Side-chain substitutions in a nanobody directed at an Apple domain of bovine plasma kallikrein

The site on this Apple domain of bovine plasma kallikrein mixes aromatic and aliphatic side chains with charges of both signs. A binder must cover the nonpolar groups while leaving the polar ones with either water or a suitable partner. All structures and binding effects described here are predicted by computation, and none has been measured.

Target sequence: CHRSIYKGIDMRGVNFNASKVRSAKECQERCTNNIHCQFFTYATKTFFSAEYRNTCLLKRSPQGTPTRIKVLSDVESGFSLKAC

Starting nanobody sequence: QVQLVETGGGLVQPGGSLRLSCTASGFTFTNHIPRWVRQAPGKGLEWLSGILQPLDVMTYADSVKGRFTISRDNAKNTLYLQMNSLQPDDTAVYFCAAEQILEIGGRLRSTGRVYWGQGTQVTVSS

Predicted structure:
């Protein structure tokens, strides 16, 4: 069970949902409550492009884990808490 | 020389569909944020949709969500806008725009440079 939310990390996978939320914690709650979501990336309010700020990206992959980890400022990533 | 060229506009009846294309030369969309923007007669610019390629995310204005789909073909350096269920109030000049970005050490920044196409007219009328 991975509760932590990692700053400056983009967890790559298949993006299947994008929505506006107020925090990475809220994005984690949405991922946890979505049966298809395995991990997420959240673009924070400091993201350089205004239209993408506060964007929660719900993700999946065939293996259930990120296909790649990428360093990227002003995003935060984490896992679904369904297994907790 | 940097250039964006929109094609695919025209006259359609209400309920119809059109597919707009925007081909870039002199740069690649992968180093930019491509967008579709429209301007109706006598109105200001309305942002419609964009792709943020580093995060692989596409976003839409509420006014077009569910009817319009943005996509791209990186091999052809071309951005698309599929427009379905068109109505008279979709009548406008449609522009392709590309905001130049840099990625250095995982940090994204806008250079402040935005390239615009010349636009393509879409008219929805009986």
């Amino acid at each position: 069970c991975h509760r932590s939310i990692y700053k400056g990390i983009d967890m790559r996978g298949v993006n299947f949902n994008a929505s506006k939320v107020r925090s990475a914690k809220e994005c984690q709650e949405r991922c946890t409550n979505n049966i298809h979501c395995q991990f997420f990336t959240y673009a924070t309010k400091t993201f350089f492009s205004a239209e993408y700020r506060n964007t929660c990206l719900l993700k999946r992959s065939p293996q259930g884990t990120p296909t790649r980890i990428k360093v990227l400022s002003d995003v935060e990533s984490g896992f679904s808490l369904k297994a907790c | 020389q940097v250039q964006l060229v929109e094609t695919g506009g025209g006259l359609v009846q209400p309920g119809g569909s059109l597919r707009l294309s925007c081909t870039a030369s002199g740069f690649t969309f992968t180093n930019h944020i491509p967008r579709w923007v429209r301007q109706a007669p006598g109105k200001g610019l309305e942002w419609l949709s964009g792709i943020l390629q580093p995060l692989d995310v596409m976003t839409y204005a509420d006014s077009v969500k569910g009817r319009f789909t943005i996509s791209r073909d990186n091999a052809k350096n071309t951005l698309y806008l599929q427009m379905n269920s068109l109505q008279p109030d979709d009548t406008a000049v449609y522009f392709c725009a590309a905001e130049q970005i840099l990625e250095i050490g995982g940090r994204l920044r806008s250079t402040g440079r935005v390239y615009w196409g010349q636009g393509t007219q879409v008219t929805v009328s009986s």

Residues are numbered sequentially along each chain, without an antibody numbering scheme. In the starting model, binder Ile33, Leu52, Leu55, Val57, Thr59, Ile101 and Leu108 cover a surface formed by target Phe47, Phe48, Tyr52, Leu57, Leu72 and Val75. The binder's CDR2 makes backbone hydrogen bonds with target Arg12, Asn15 and Tyr52, while binder Arg35 and Glu103 form salt bridges with target Glu51 and Lys70, respectively. This nanobody is the initial working design.

If V114T were made, binding would probably be about the same. Neither valine nor the similarly shaped, more polar threonine keeps a steady contact with the target from this CDR3 position. Contacts appear elsewhere, including a hydrogen bond from binder Trp47 to target Glu51, but bring no evident benefit, and the substitution is not kept.

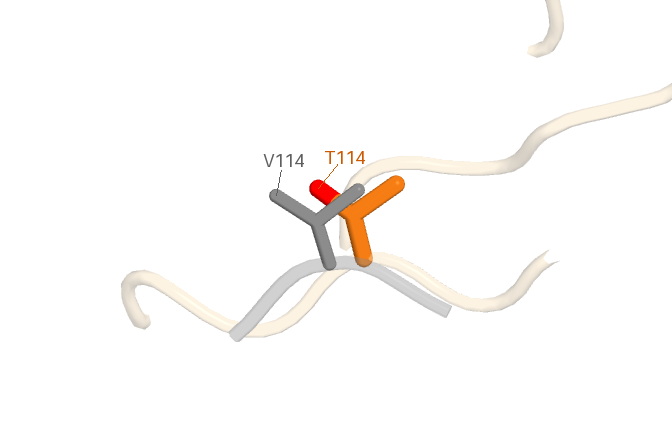
V114T is shown with the old side chain in gray and the new in orange; target residues, blue in close-ups, are too distant to be drawn. Throughout, dashed lines are the polar contacts of just the one model drawn; the description keeps to bonds found in a majority of the models.

Once L52Y, G106I and R107N are made, the predicted interaction is severely undermined. In the working design, Leu52 lies against target Phe47, Phe48 and Tyr52, Gly106 shares a main-chain hydrogen bond with target Ser73, and Arg107 grazes Ser73 and Asp74. The mutant cannot be placed reliably on the target. A buried hydroxyl or the loss of glycine's backbone freedom could be responsible, but these effects are not separated. The mutant is dropped.

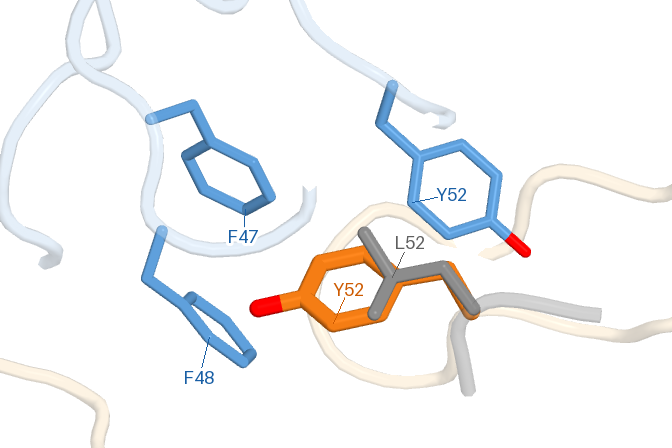
L52Y is shown with target Phe47, Phe48 and Tyr52.

The binder is next modified through V57R, G106I and R107L, and its predicted affinity falls sharply. No dependable binding mode emerges. Binder Val57 normally rests on target Tyr52 and Leu57, a largely nonpolar setting that may not suit a long, charged arginine. G106I recurs from the previous mutant, which casts suspicion on it without isolating it. The working design is unchanged.

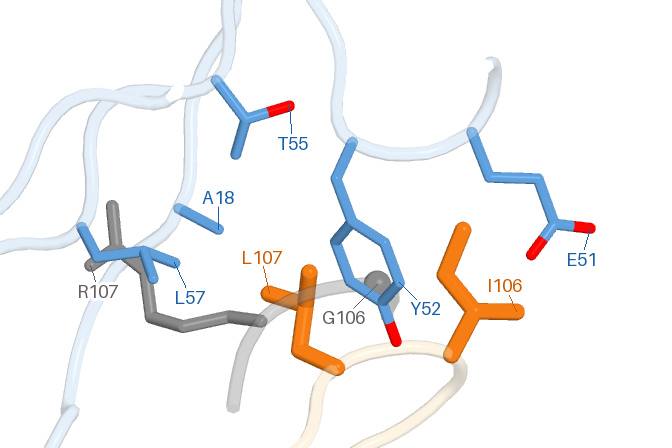
R107L and G106I are shown with target Ala18, Glu51, Tyr52, Thr55 and Leu57, with the old binder laid onto the new pose.

If I101L were made, binding would probably be badly compromised. Binder Ile101 in CDR3 packs against target Phe48, whereas the leucine mutant has no well-defined position on the target. Because the two residues are isomers, the result suggests that shape matters here: branching at the beta carbon may fit the ring or help hold the loop. Ile101 stays.

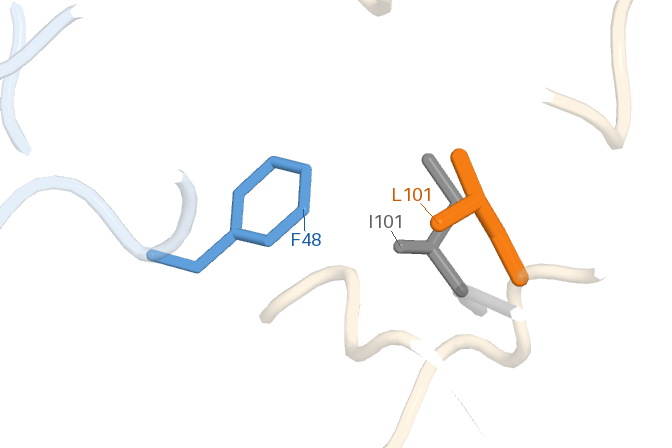
I101L is shown with target Phe48.

Once L52F, P54V and V57L are made, the modelled interaction is strengthened. Binder Phe52 meets the same aromatic residues as leucine did, although the backbone hydrogen bond to target Tyr52 is lost. Val54 keeps proline's backbone hydrogen bond to target Arg12 and adds packing against Leu72, while binder Leu55 loses contact with Leu72 and Val75. Binder Leu57 retains valine's partners. Better filling of the nonpolar surface is plausible, but no single substitution can be credited. This mutant becomes the working design.

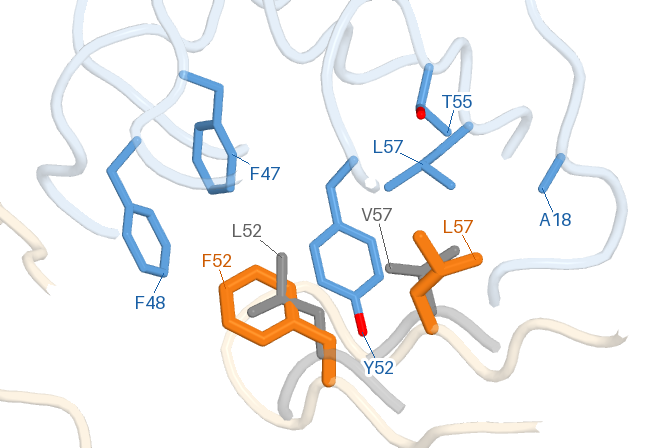
L52F and V57L are shown with target Ala18, Phe47, Phe48, Tyr52, Thr55 and Leu57.

With Q53W and L108I, the expected affinity holds roughly steady. Binder position 53 only brushes target Arg12 as either glutamine or tryptophan, so the large ring apparently finds little to cover. Ile108 keeps leucine's contacts with target Phe48 and Leu72 but loses Phe47, amid small shifts elsewhere. Neither substitution is carried forward.

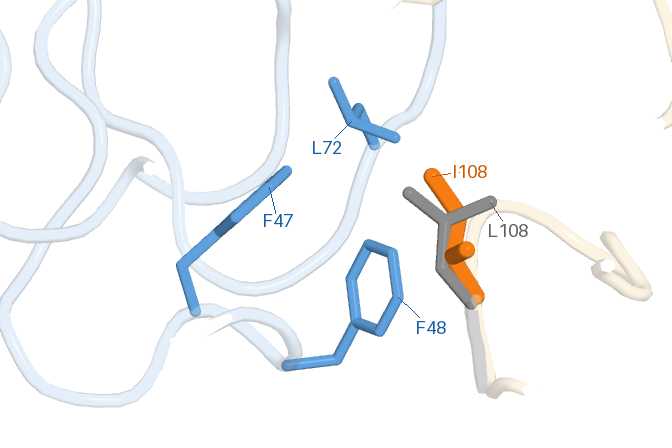
L108I is shown with target Phe47, Phe48 and Leu72.

If F52Y and L55P were made, binding would probably be much weaker. In the working design, Phe52 sits among the target's aromatic rings, and Leu55 contacts target Phe47 and Leu57 while making a backbone hydrogen bond with Asn15. The mutant yields no trustworthy pose. Proline removes both the backbone NH and the reach of leucine, and tyrosine at binder position 52 again accompanies a large loss. Either could be the cause, and both are discarded.

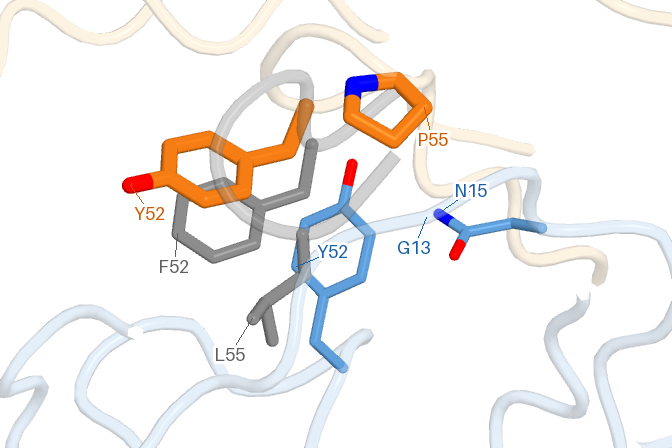
L55P and F52Y are shown with target Gly13, Asn15 and Tyr52, with the old binder laid onto the new pose.

Once R109I is made, the computed interaction is undermined. Both arginine and isoleucine at this CDR3 position make only glancing contact with target Phe48. Elsewhere, binder Thr59 leaves target Tyr52 and binder Ser110 gains contact with Phe48. These changes do not clearly explain the loss, and the substitution is rejected.

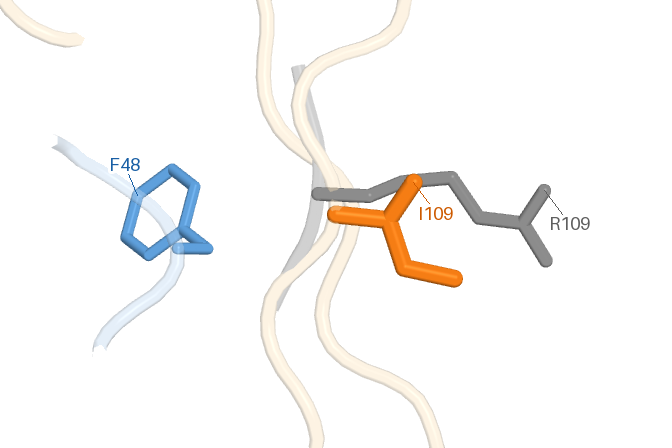
R109I is shown with target Phe48.

The binder is then modified through R35L, and its predicted affinity falls steeply. Arg35 in CDR1 forms a salt bridge with target Glu51, which a shorter, uncharged leucine cannot supply, and the mutant has no reliable placement. Since this is the only substitution, the charge pair is a likely anchor of the interface. Arg35 is retained.

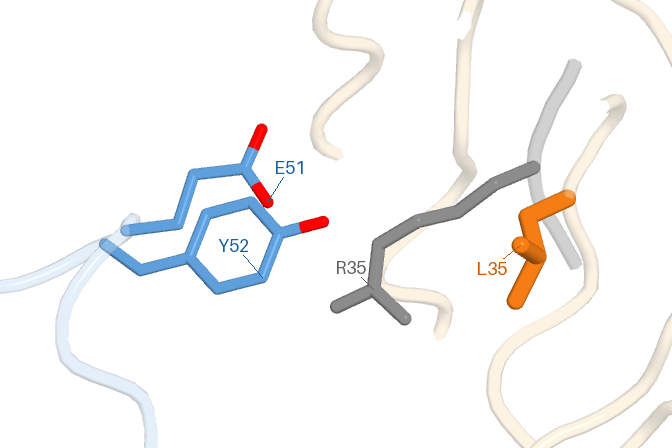
R35L is shown with target Glu51 and Tyr52.

If V54S were made, binding would probably be compromised. Serine preserves the backbone hydrogen bond to target Arg12 but loses valine's packing against target Leu72, and binder Leu57 also parts from target Leu57. Position 54 therefore seems to benefit from nonpolar bulk that reaches Leu72. Serine is not adopted.

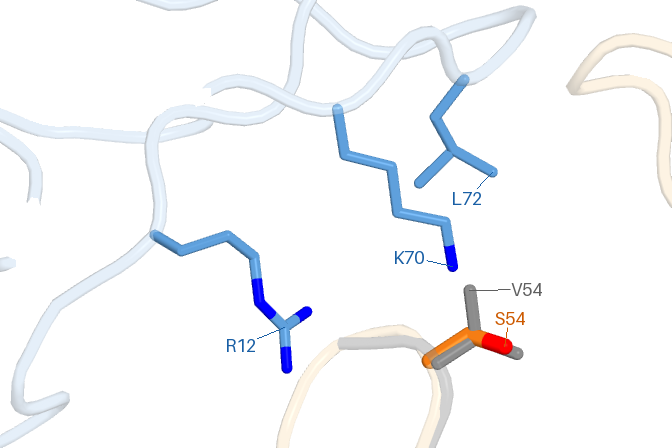
V54S is shown with target Arg12, Lys70 and Leu72.

Once F52L and V54T are made, the predicted interaction is strengthened. The restored binder Leu52 contacts target Phe47 and Tyr52 but gives up Phe48, which Thr54 now reaches while keeping valine's contacts with Arg12 and Leu72. Unlike serine, threonine has a methyl group, which may preserve that packing. Binder Trp47 and Thr59 gain hydrogen bonds to target Glu51 and Tyr52, respectively. The improvement comes although binder Glu103 loses its salt bridge, Gly106 loses its main-chain bond, and Glu99 approaches the like-charged target Glu51. The substitutions, whose separate effects are unknown, both enter the working design.

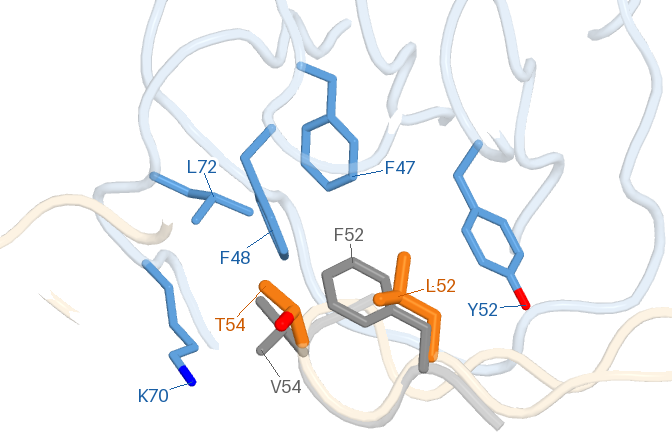
V54T and F52L are shown with target Phe47, Phe48, Tyr52, Lys70 and Leu72.

With R109Y, the expected affinity rises slightly. Tyrosine, like arginine and isoleucine, only skims target Phe48, so any benefit is probably indirect. Binder Glu103 and Gly106 regain their bonds to target Lys70 and Ser73, and binder Glu99 is no longer close to Glu51. Against this, Thr54 loses target Phe48 and Thr59 its hydrogen bond. Tyr109 joins the working design.

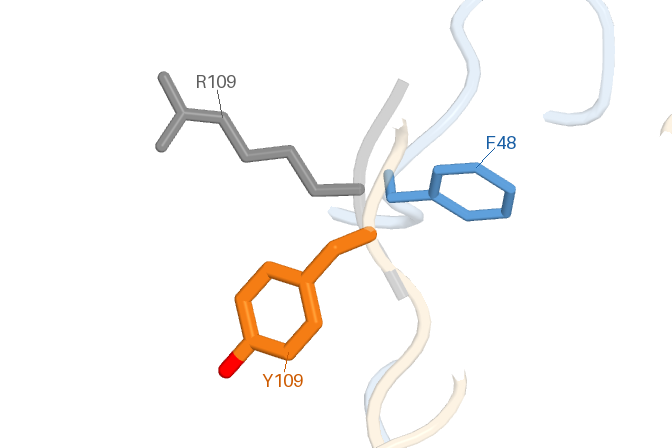
R109Y is shown with target Phe48.

If D56E, L57S and L108M were made, binding would probably be greatly compromised. Binder Glu56 keeps aspartate's salt bridge with target Arg12 and backbone bond to Asn15. Ser57 still touches target Tyr52 and now hydrogen bonds to it, but loses Thr55 and Leu57. Met108 keeps target Phe48 and loses Phe47 and Leu72. Binder Ile33 also leaves the aromatic rings, and the Glu103 salt bridge breaks. The new polar contacts apparently fail to offset these losses, and the mutant is set aside.

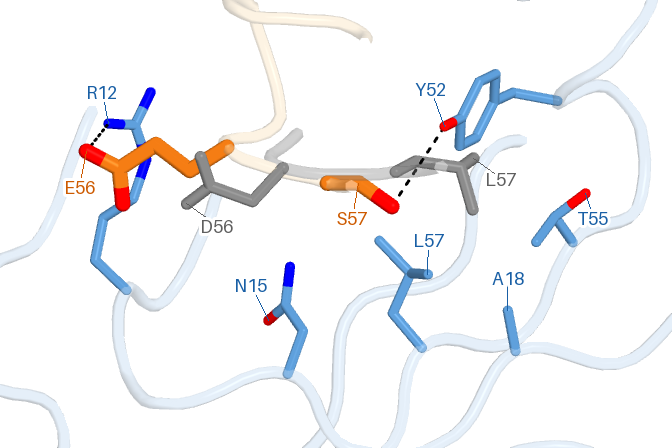
L57S and D56E are shown with target Arg12, Asn15, Ala18, Tyr52, Thr55 and Leu57.

Once T30S and L57V are made, the modelled interaction is preserved much as in the working design. Binder position 30 has no persistent target contact in either form. Val57 loses target Thr55 but still covers Tyr52 and Leu57, suggesting that either aliphatic residue serves. Neither substitution is kept.

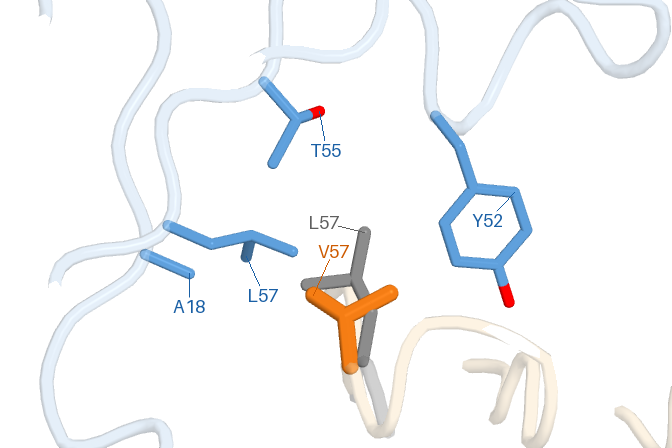
L57V is shown with target Ala18, Tyr52, Thr55 and Leu57.

The best design overall carries P54T, V57L and R109Y relative to the start. It is predicted to bind far better than the starting nanobody, with moderate confidence in the modelled interface.

Final sequence: QVQLVETGGGLVQPGGSLRLSCTASGFTFTNHIPRWVRQAPGKGLEWLSGILQTLDLMTYADSVKGRFTISRDNAKNTLYLQMNSLQPDDTAVYFCAAEQILEIGGRLYSTGRVYWGQGTQVTVSS

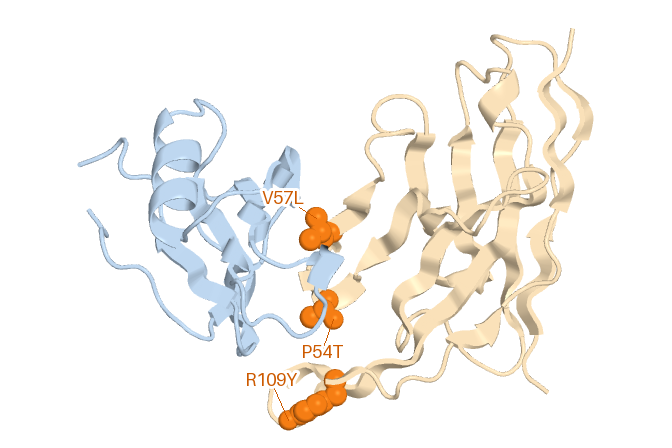
The final complex is shown with the target in pale blue, the binder in pale orange and the side chains that differ from the start as orange spheres.

The predictions favor a binder that covers target Phe47, Phe48, Tyr52, Leu57 and Leu72 with branched aliphatic side chains: Ile33, Leu52, Leu55, leucine or valine at 57, Ile101, and leucine or isoleucine at 108. Threonine or valine at binder position 54 reaches Leu72, and tyrosine at 109 adds a small advantage. Around this core, binder Arg35 pairs with target Glu51, Asp56 with Arg12, Glu103 with Lys70 and Arg107 with Asp74, alongside backbone hydrogen bonds to target Arg12, Asn15 and Ser73. The predictions argue strongly against leucine at binder positions 35 and 101, and also against serine at 54 and isoleucine at 109. Tyrosine at 52, proline at 55, arginine or serine at 57, isoleucine at 106 and methionine at 108 merit caution, although each appears only in combination with other substitutions.